Editing an antibody Fv against a nuclear transport factor 2 family protein

The target is a nuclear transport factor 2 family protein from the Terrabacteria group, possibly a single domain of it: MVINDFVSAMQSKDHEALAACFAEECRLFDYCPSVVKRQNSFLFGRNAIEMYYHNKFMFGGFGMLDPRVVNERTVNFYADYNGTIIHALAQIENCTDGSCSLDDSLIRELVIRPA

Starting Fv, numbered sequentially along VH and along VL: VH: QVQLQQSGADLVRPGASVKLSCTASGFSILNQYIHWVKQRPEQGLEWIGRIVAILGRTKYAPKFQDKATLTADTSSNTAYLQLSSLTSEDTAVYYCGRGGDFSSWGQGTTLTVSS VL: DIVMTQSQKLMSTSVGDRVSITCKASQIVDHELAWYQQKPGQSPKPLIYLASNRNTGVPDRFTGSGSGTDFTLTINNVQSDDLADYFCLQSKEVPLTFGAGTKLELK

Predicted complex (target, then binder):
């Protein structure tokens, strides 16, 4: 399941492995940064996601703590923003047009929200 | 408006225990790391450990693992450092600090251990 | 444990000078390094976080640089108010460890 690959890449802070979890034409909506008074991020494409997480891991003091995979689409975790800890939920939403397929080995849309 | 207010100076005898406090205002200790540091003129700054209440997690430097106990009371927004079996080596200024890299420091508590 | 080495314990300078204070880690700490200023009888004041970011209220004349193992705090146009002790801190690994400090004083 790609959710497990996503968690593994986040835990190892491997921005290349993380980007590899996504389809080339993908979307990421990260609503967590506003909780720590940073700008939320809306990203389009695998390359944007790679650079986003490279910057978060290397320059943002970001980490994923205590992930708990709920199902094939959903993981709960604590986001560490350089010592500020928030509860977060990441959810794969590949079925945005009313047509669902979880046969995809890659993430096409991911939404991360404060829980 | 972020502040860490520490308890006042204390004079104690060898063999006793002491509990130092660090009360936060302007933020909640629930989701922030609170660190404790010992400072002596000849030995500089030594990290004792850290606590974050939302994770239920403490970490200690090996040197302090049998000396120090960190606790937090989220209802009073106060972190505590307990030092046991006091000796003259425990005479120091003790600071609390907030976040991943001490973005805020308390004013310090002078502890004197003397016969 | 990661050892943080500040090779200069004492640096003498004059107002208006440029001063560079170094800090070397015994292992790679990436960018997880901070700098603090401390004056006698006071708590440390945060200057730089994550190697190069100035904390709120820190003048532009304070600059952090470096990554990996070798880090520098540069003070341009030294003012008399800048005469203090300066410490680095690594936060990559537990236990967090401080440098022994560099005291900046007037000639």

All structures and binding outcomes here were predicted by computation, and none was measured in an experiment.

Trial 1. VL E32R gave a predicted gain over the starting design. In CDR-L1, Glu32 had only grazed target Lys13, whereas Arg32 formed a hydrogen bond to target Asn82 in a loop. Arginine also brought a positive charge close to Lys13, which would normally be unfavorable, so the new bond may have outweighed that repulsion. The edited design became the running best.

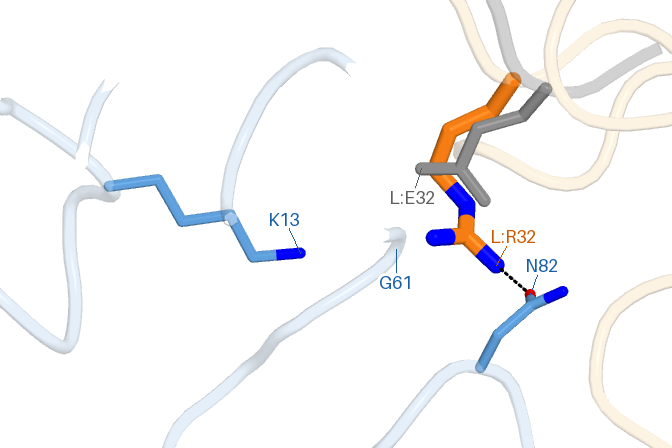
VL E32R near target Lys13, Gly61 and Asn82, with the old side chain in gray, the new one in orange and target residues in blue. Dashes in these pictures mark polar contacts in a single prediction; the description keeps to bonds found in a majority of the models.

Trial 2. VH Q32V scored above the running best. Gln32 in CDR-H1 had both hydrogen-bonded to and rested against Thr84, on a target strand. Valine gave up the bond and kept the packing. A short, branched side chain may have suited this spot because it could meet the threonine without immobilizing a long, flexible polar group. The edit was carried forward.

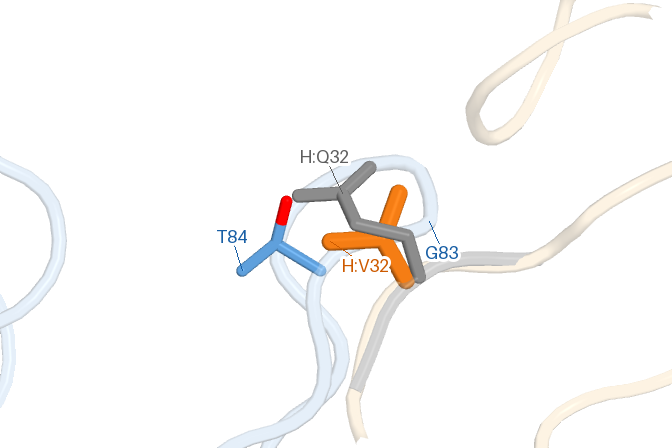
VH Q32V beside target Gly83 and Thr84.

Trial 3. VH N31L brought a large predicted loss. Asn31 in CDR-H1 had held the backbone of target Ile85 through hydrogen bonds from both its main chain and its side chain. Leucine preserved the main-chain pairing but had no polar group to replace the amide. That side-chain bond probably mattered because it satisfied an exposed part of the target strand's backbone. Asn31 stayed.

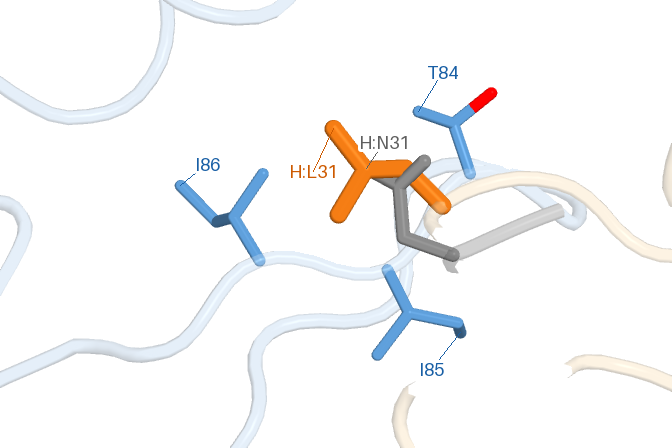
VH N31L alongside target Thr84, Ile85 and Ile86.

Trial 4. VL L33V scored level with the running best. Neither leucine nor valine at this CDR-L1 position made lasting contact with the target. Although it lay next to VL Arg32 in sequence, shortening this hydrophobic side chain apparently mattered little to the interface. The edit was not kept.

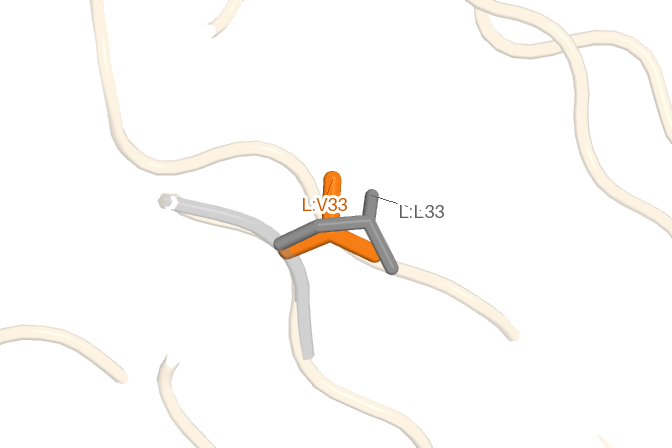
VL L33V, with no target residue near enough to be shown.

Trial 5. VH F102I left predicted binding essentially unchanged. The position belonged to CDR-H3, often central to antibody recognition, yet neither the aromatic ring nor its branched aliphatic replacement engaged the target consistently. Belonging to a CDR did not in itself make a residue part of the interface. Phe102 was retained.

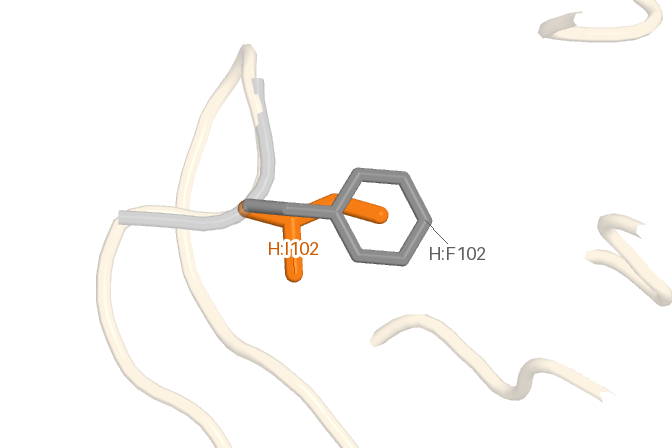
VH F102I, with no target residue within drawing range.

Trial 6. VL D30G was neither favored nor disfavored by the calculation. Asp30 in CDR-L1 had no persistent contact with the target, and glycine made none either. Removing a negative charge and allowing the backbone more freedom seemed to have little net effect here, so the running best kept Asp30.

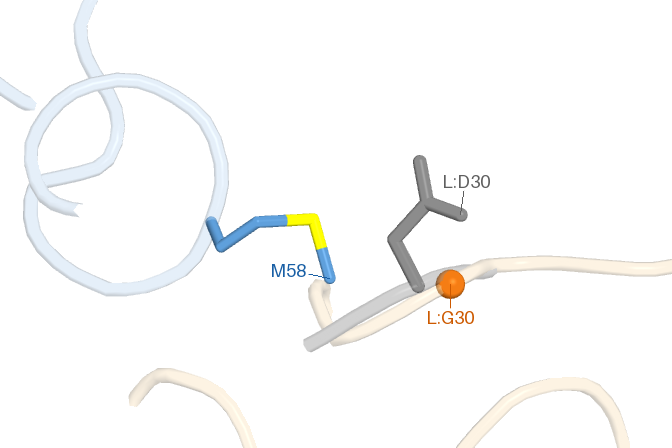
VL D30G in the vicinity of target Met58.

Trial 7. With VH L30Y, the Fv was predicted to bind better than the running best. Neither Leu30 nor Tyr30 in CDR-H1 touched the target steadily, so the contacts did not explain the gain. The aromatic ring might have supported the loop that presents VH Asn31, Val32 and Tyr33, but that is conjecture. Tyr30 joined VH Val32 and VL Arg32 in the running best.

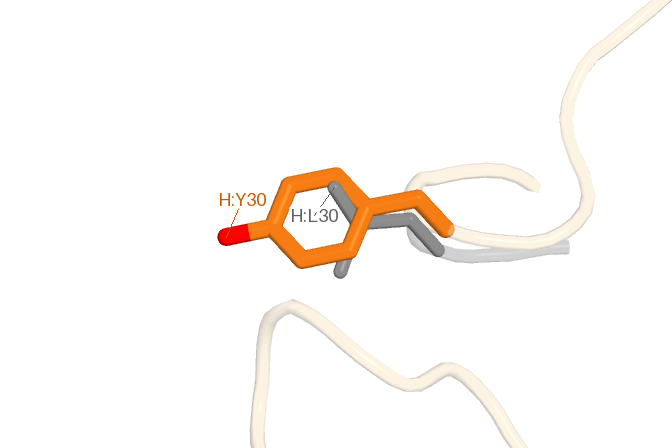
VH L30Y, with no target residue close enough to appear.

Trial 8. VH G100Y scored far below the running best. Gly100 in CDR-H3 had made a main-chain hydrogen bond with the backbone of target Asn82. Tyrosine kept that bond and added packing against Asn82 and Gly83, so the loss came despite extra contact. Glycine may have allowed a close approach or a loop shape that was costly for a bulky residue. The edit was dropped.

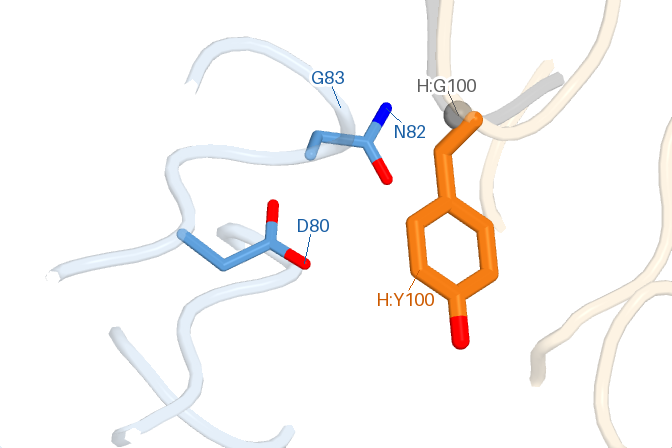
VH G100Y facing target Asp80, Asn82 and Gly83.

Trial 9. VH D101E produced no clear predicted gain or loss. Asp101 in CDR-H3 had hydrogen-bonded to target Asn82 in the starting design, but in the running best it only brushed that residue. Glutamate carried the same charge on a longer side chain and made equally marginal contact. Asp101 remained.

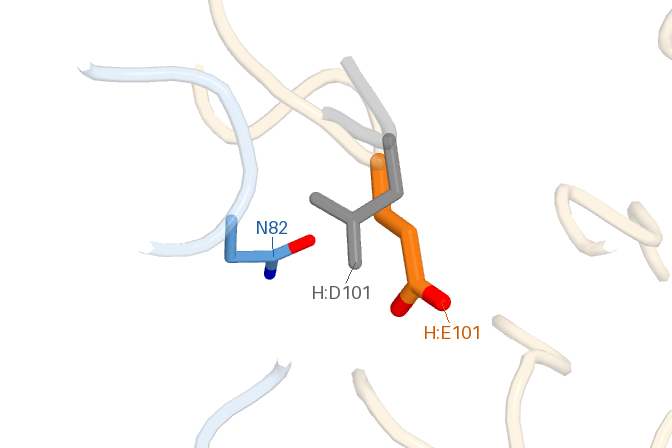
VH D101E next to target Asn82.

Trial 10. VH L55D was strongly disfavored by the calculation. Leu55 in CDR-H2 had nestled against target Tyr78 and Ile85, which formed a largely hydrophobic patch on the strands. The aspartate variant could not be placed on the target with confidence, so its contacts were unknown. A carboxylate is costly to bury against such a surface, and nearby target Asp66 may also have repelled it. Leu55 was kept.

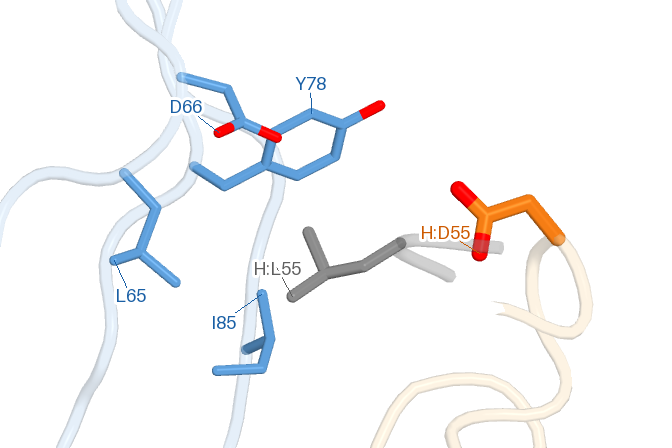
VH L55D, overlaid on the earlier design's pose, with target Leu65, Asp66, Tyr78 and Ile85.

Trial 11. VH V32Q, a return to the starting residue, was expected to make a weaker binder than the running best. Glutamine recovered its hydrogen bond to target Thr84 and still packed there. Elsewhere, VL Arg32 was no longer close to target Lys13 and lost a hydrogen bond that it had by then formed with the backbone of target Gly61. The result agreed with trial 2, now with VH Tyr30 present, and suggested that glutamine slightly altered how the Fv sat. Val32 stayed.

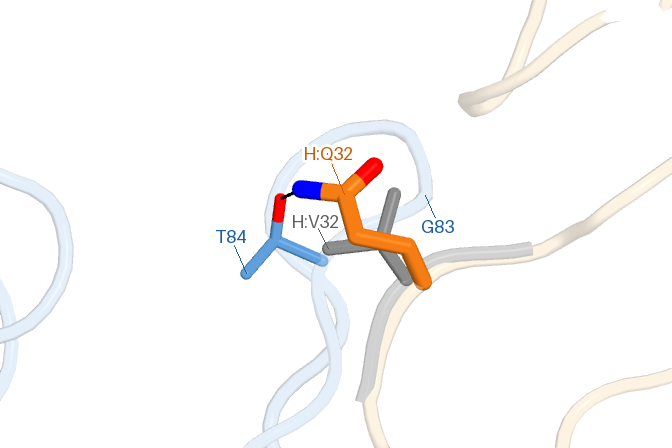
VH V32Q beside target Gly83 and Thr84.

Trial 12. VH G99R resulted in a predicted loss. Gly99 in CDR-H3 had lightly touched target Asn82 and Gly83. Arginine hydrogen-bonded to the Asn82 backbone and lay against Gly83, while VH Asp101 regained a bond to Asn82. However, VH Gly100 lost its main-chain bond to Asn82, VL His31 lost its packing on target Met58, and VL Arg32 lost its bond to target Gly61. Making room for the long side chain appeared to disturb more useful contacts than it created, and the edit was discarded.

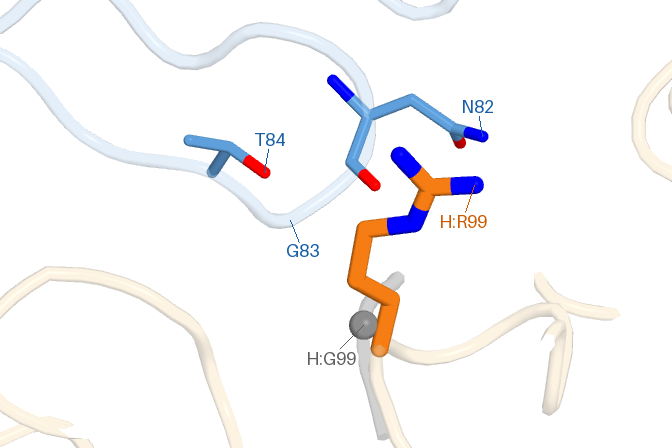
VH G99R against target Asn82, Gly83 and Thr84.

Trial 13. VL R32Y scored about the same as the running best. Arg32 had hydrogen-bonded to target Asn82 and the Gly61 backbone and had packed against Gly61, while sitting near the like charge of Lys13. Tyrosine exchanged all of this for a hydrogen bond to Lys13. That bond and the relief of repulsion may have balanced the lost contacts, suggesting that a positive charge was not required here. Arg32 was retained.

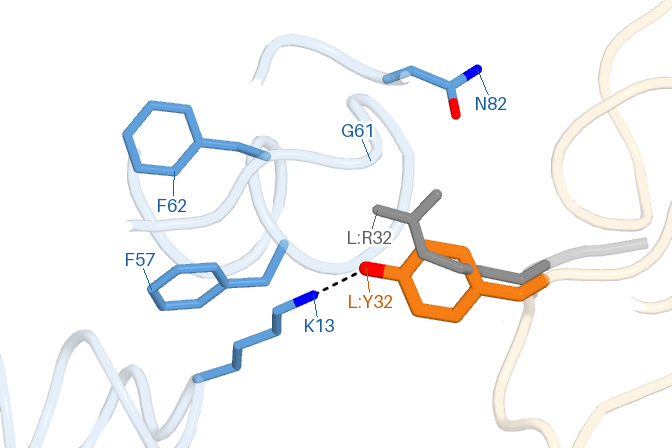
VL R32Y among target Lys13, Phe57, Gly61, Phe62 and Asn82.

Trial 14. The VH L55F variant was predicted to bind worse than the running best. Phenylalanine maintained leucine's packing on target Tyr78 and Ile85 and also reached target Leu65, so no missing contact accounted for the loss. The flat, rigid ring may have fitted the patch less comfortably. Together with trial 10, this suggested that the position needed both nonpolar character and a suitable shape. Leu55 stayed.

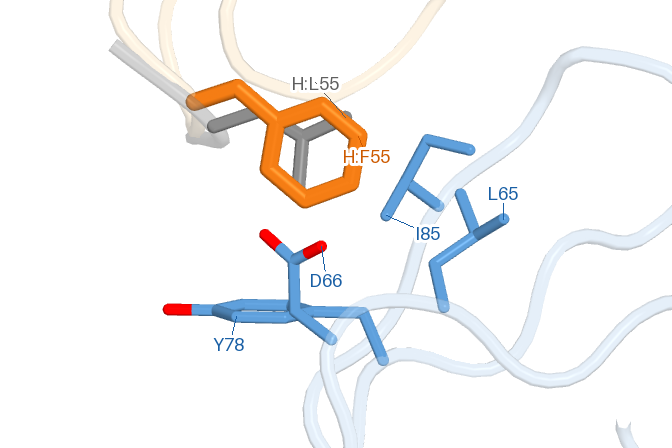
VH L55F with target Leu65, Asp66, Tyr78 and Ile85.

Trial 15. VH D101S made no appreciable difference to predicted binding. Serine formed a hydrogen bond to target Asn82, which aspartate had only skimmed, but VL Arg32 lost its bond to the target Gly61 backbone. These changes may have canceled, or both may have been minor. With aspartate, glutamate and serine performing alike, the position seemed tolerant of polar residues, charged or not. The edit was not adopted.

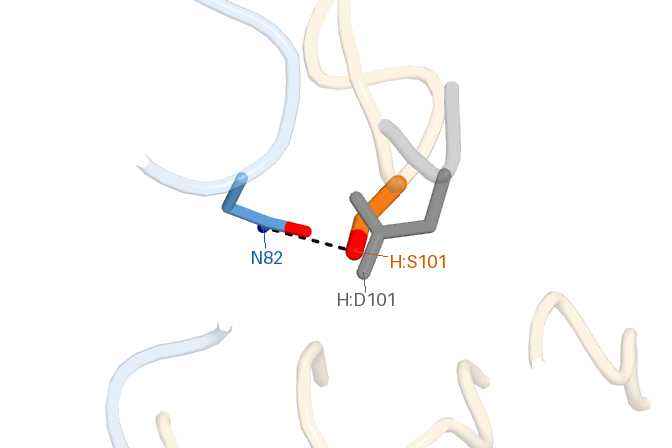
VH D101S next to target Asn82.

Trial 16. VH I54F was expected to give a much weaker binder than the running best. Like Ile54 in CDR-H2, phenylalanine packed against target Tyr78 and Ile85. VH Asp101 gained a hydrogen bond to target Asn82, while VL Arg32 lost its proximity to target Lys13 and its bond to Gly61. These distant changes hinted that the larger ring shifted the Fv, although they did not fully explain the size of the loss. Ile54 was kept.

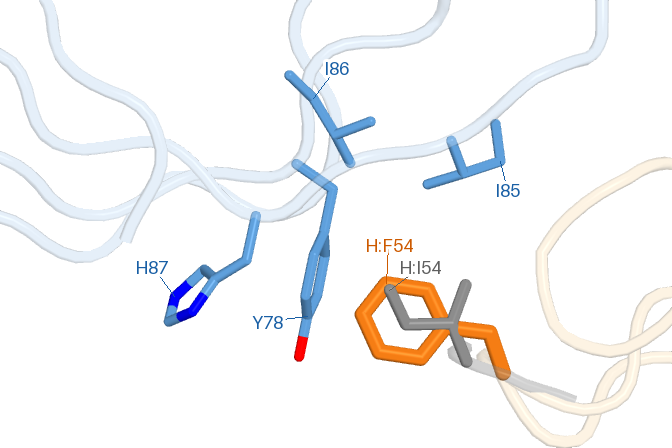
VH I54F near target Tyr78, Ile85, Ile86 and His87.

Trial 17. For VH I54P, the calculation returned a large predicted loss. Ile54 had rested on target Tyr78 and Ile85, but the proline variant yielded no reliable bound arrangement to compare. Proline has less reach, lacks a backbone NH and restricts the main chain, so it may have distorted CDR-H2. Since phenylalanine also fared poorly, the position seemed to depend on isoleucine's particular shape. The edit was rejected.

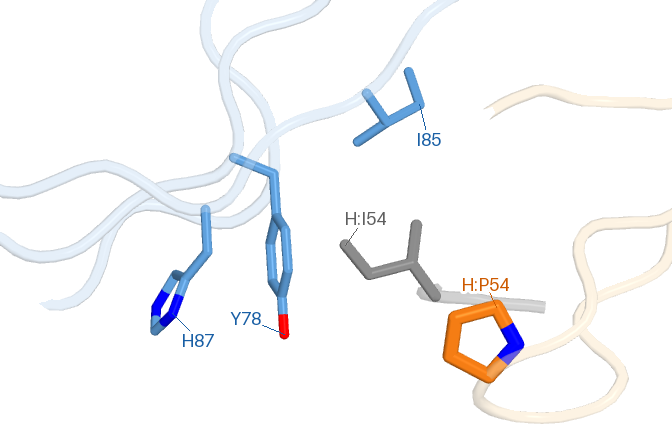
VH I54P, overlaid on the earlier design's pose, with target Tyr78, Ile85 and His87.

The overall best design came from trial 7 and carried VH L30Y, VH Q32V and VL E32R. It was predicted to bind far better than the starting design, and its interface was modelled with confidence.

Final sequence: VH: QVQLQQSGADLVRPGASVKLSCTASGFSIYNVYIHWVKQRPEQGLEWIGRIVAILGRTKYAPKFQDKATLTADTSSNTAYLQLSSLTSEDTAVYYCGRGGDFSSWGQGTTLTVSS VL: DIVMTQSQKLMSTSVGDRVSITCKASQIVDHRLAWYQQKPGQSPKPLIYLASNRNTGVPDRFTGSGSGTDFTLTINNVQSDDLADYFCLQSKEVPLTFGAGTKLELK

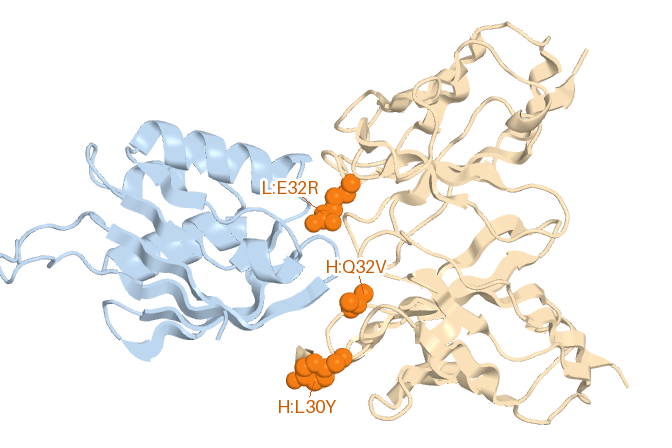
The whole final complex, with the target in pale blue, the Fv in pale orange and the side chains that differ from the start as orange spheres.

Against this target, the predictions favored close backbone pairing along target Asn82 to Ile85, made by VH Asn31, Tyr33 and Gly100. They preferred a side chain able to bond to the Ile85 backbone at VH 31, compact valine against Thr84 at VH 32, and glycine at VH 99 and 100. On the patch formed by target Tyr78 and Ile85, they favored branched aliphatic residues, VH Ile54 and Leu55, with VH Val52 also resting on Ile85. At VL 32, arginine or tyrosine, both able to donate hydrogen bonds, suited the space near target Lys13, Gly61 and Asn82. Tyrosine was also preferred to leucine at VH 30, for reasons the contacts did not reveal.

The modelled interface further included a salt bridge from VH Arg57 to target Asp66, VL His31 against target Met58 and Phe59, and VL Leu50 against target Gly60 and Gly61, though no trial edited these positions. The calculation disfavored leucine at VH 31, glutamine at VH 32, bulky residues at VH 99 or 100, phenylalanine at VH 54 or 55, proline at VH 54 and aspartate at VH 55. Across these positions, the predictions favored side chains that fitted the existing pose over those that simply added contacts.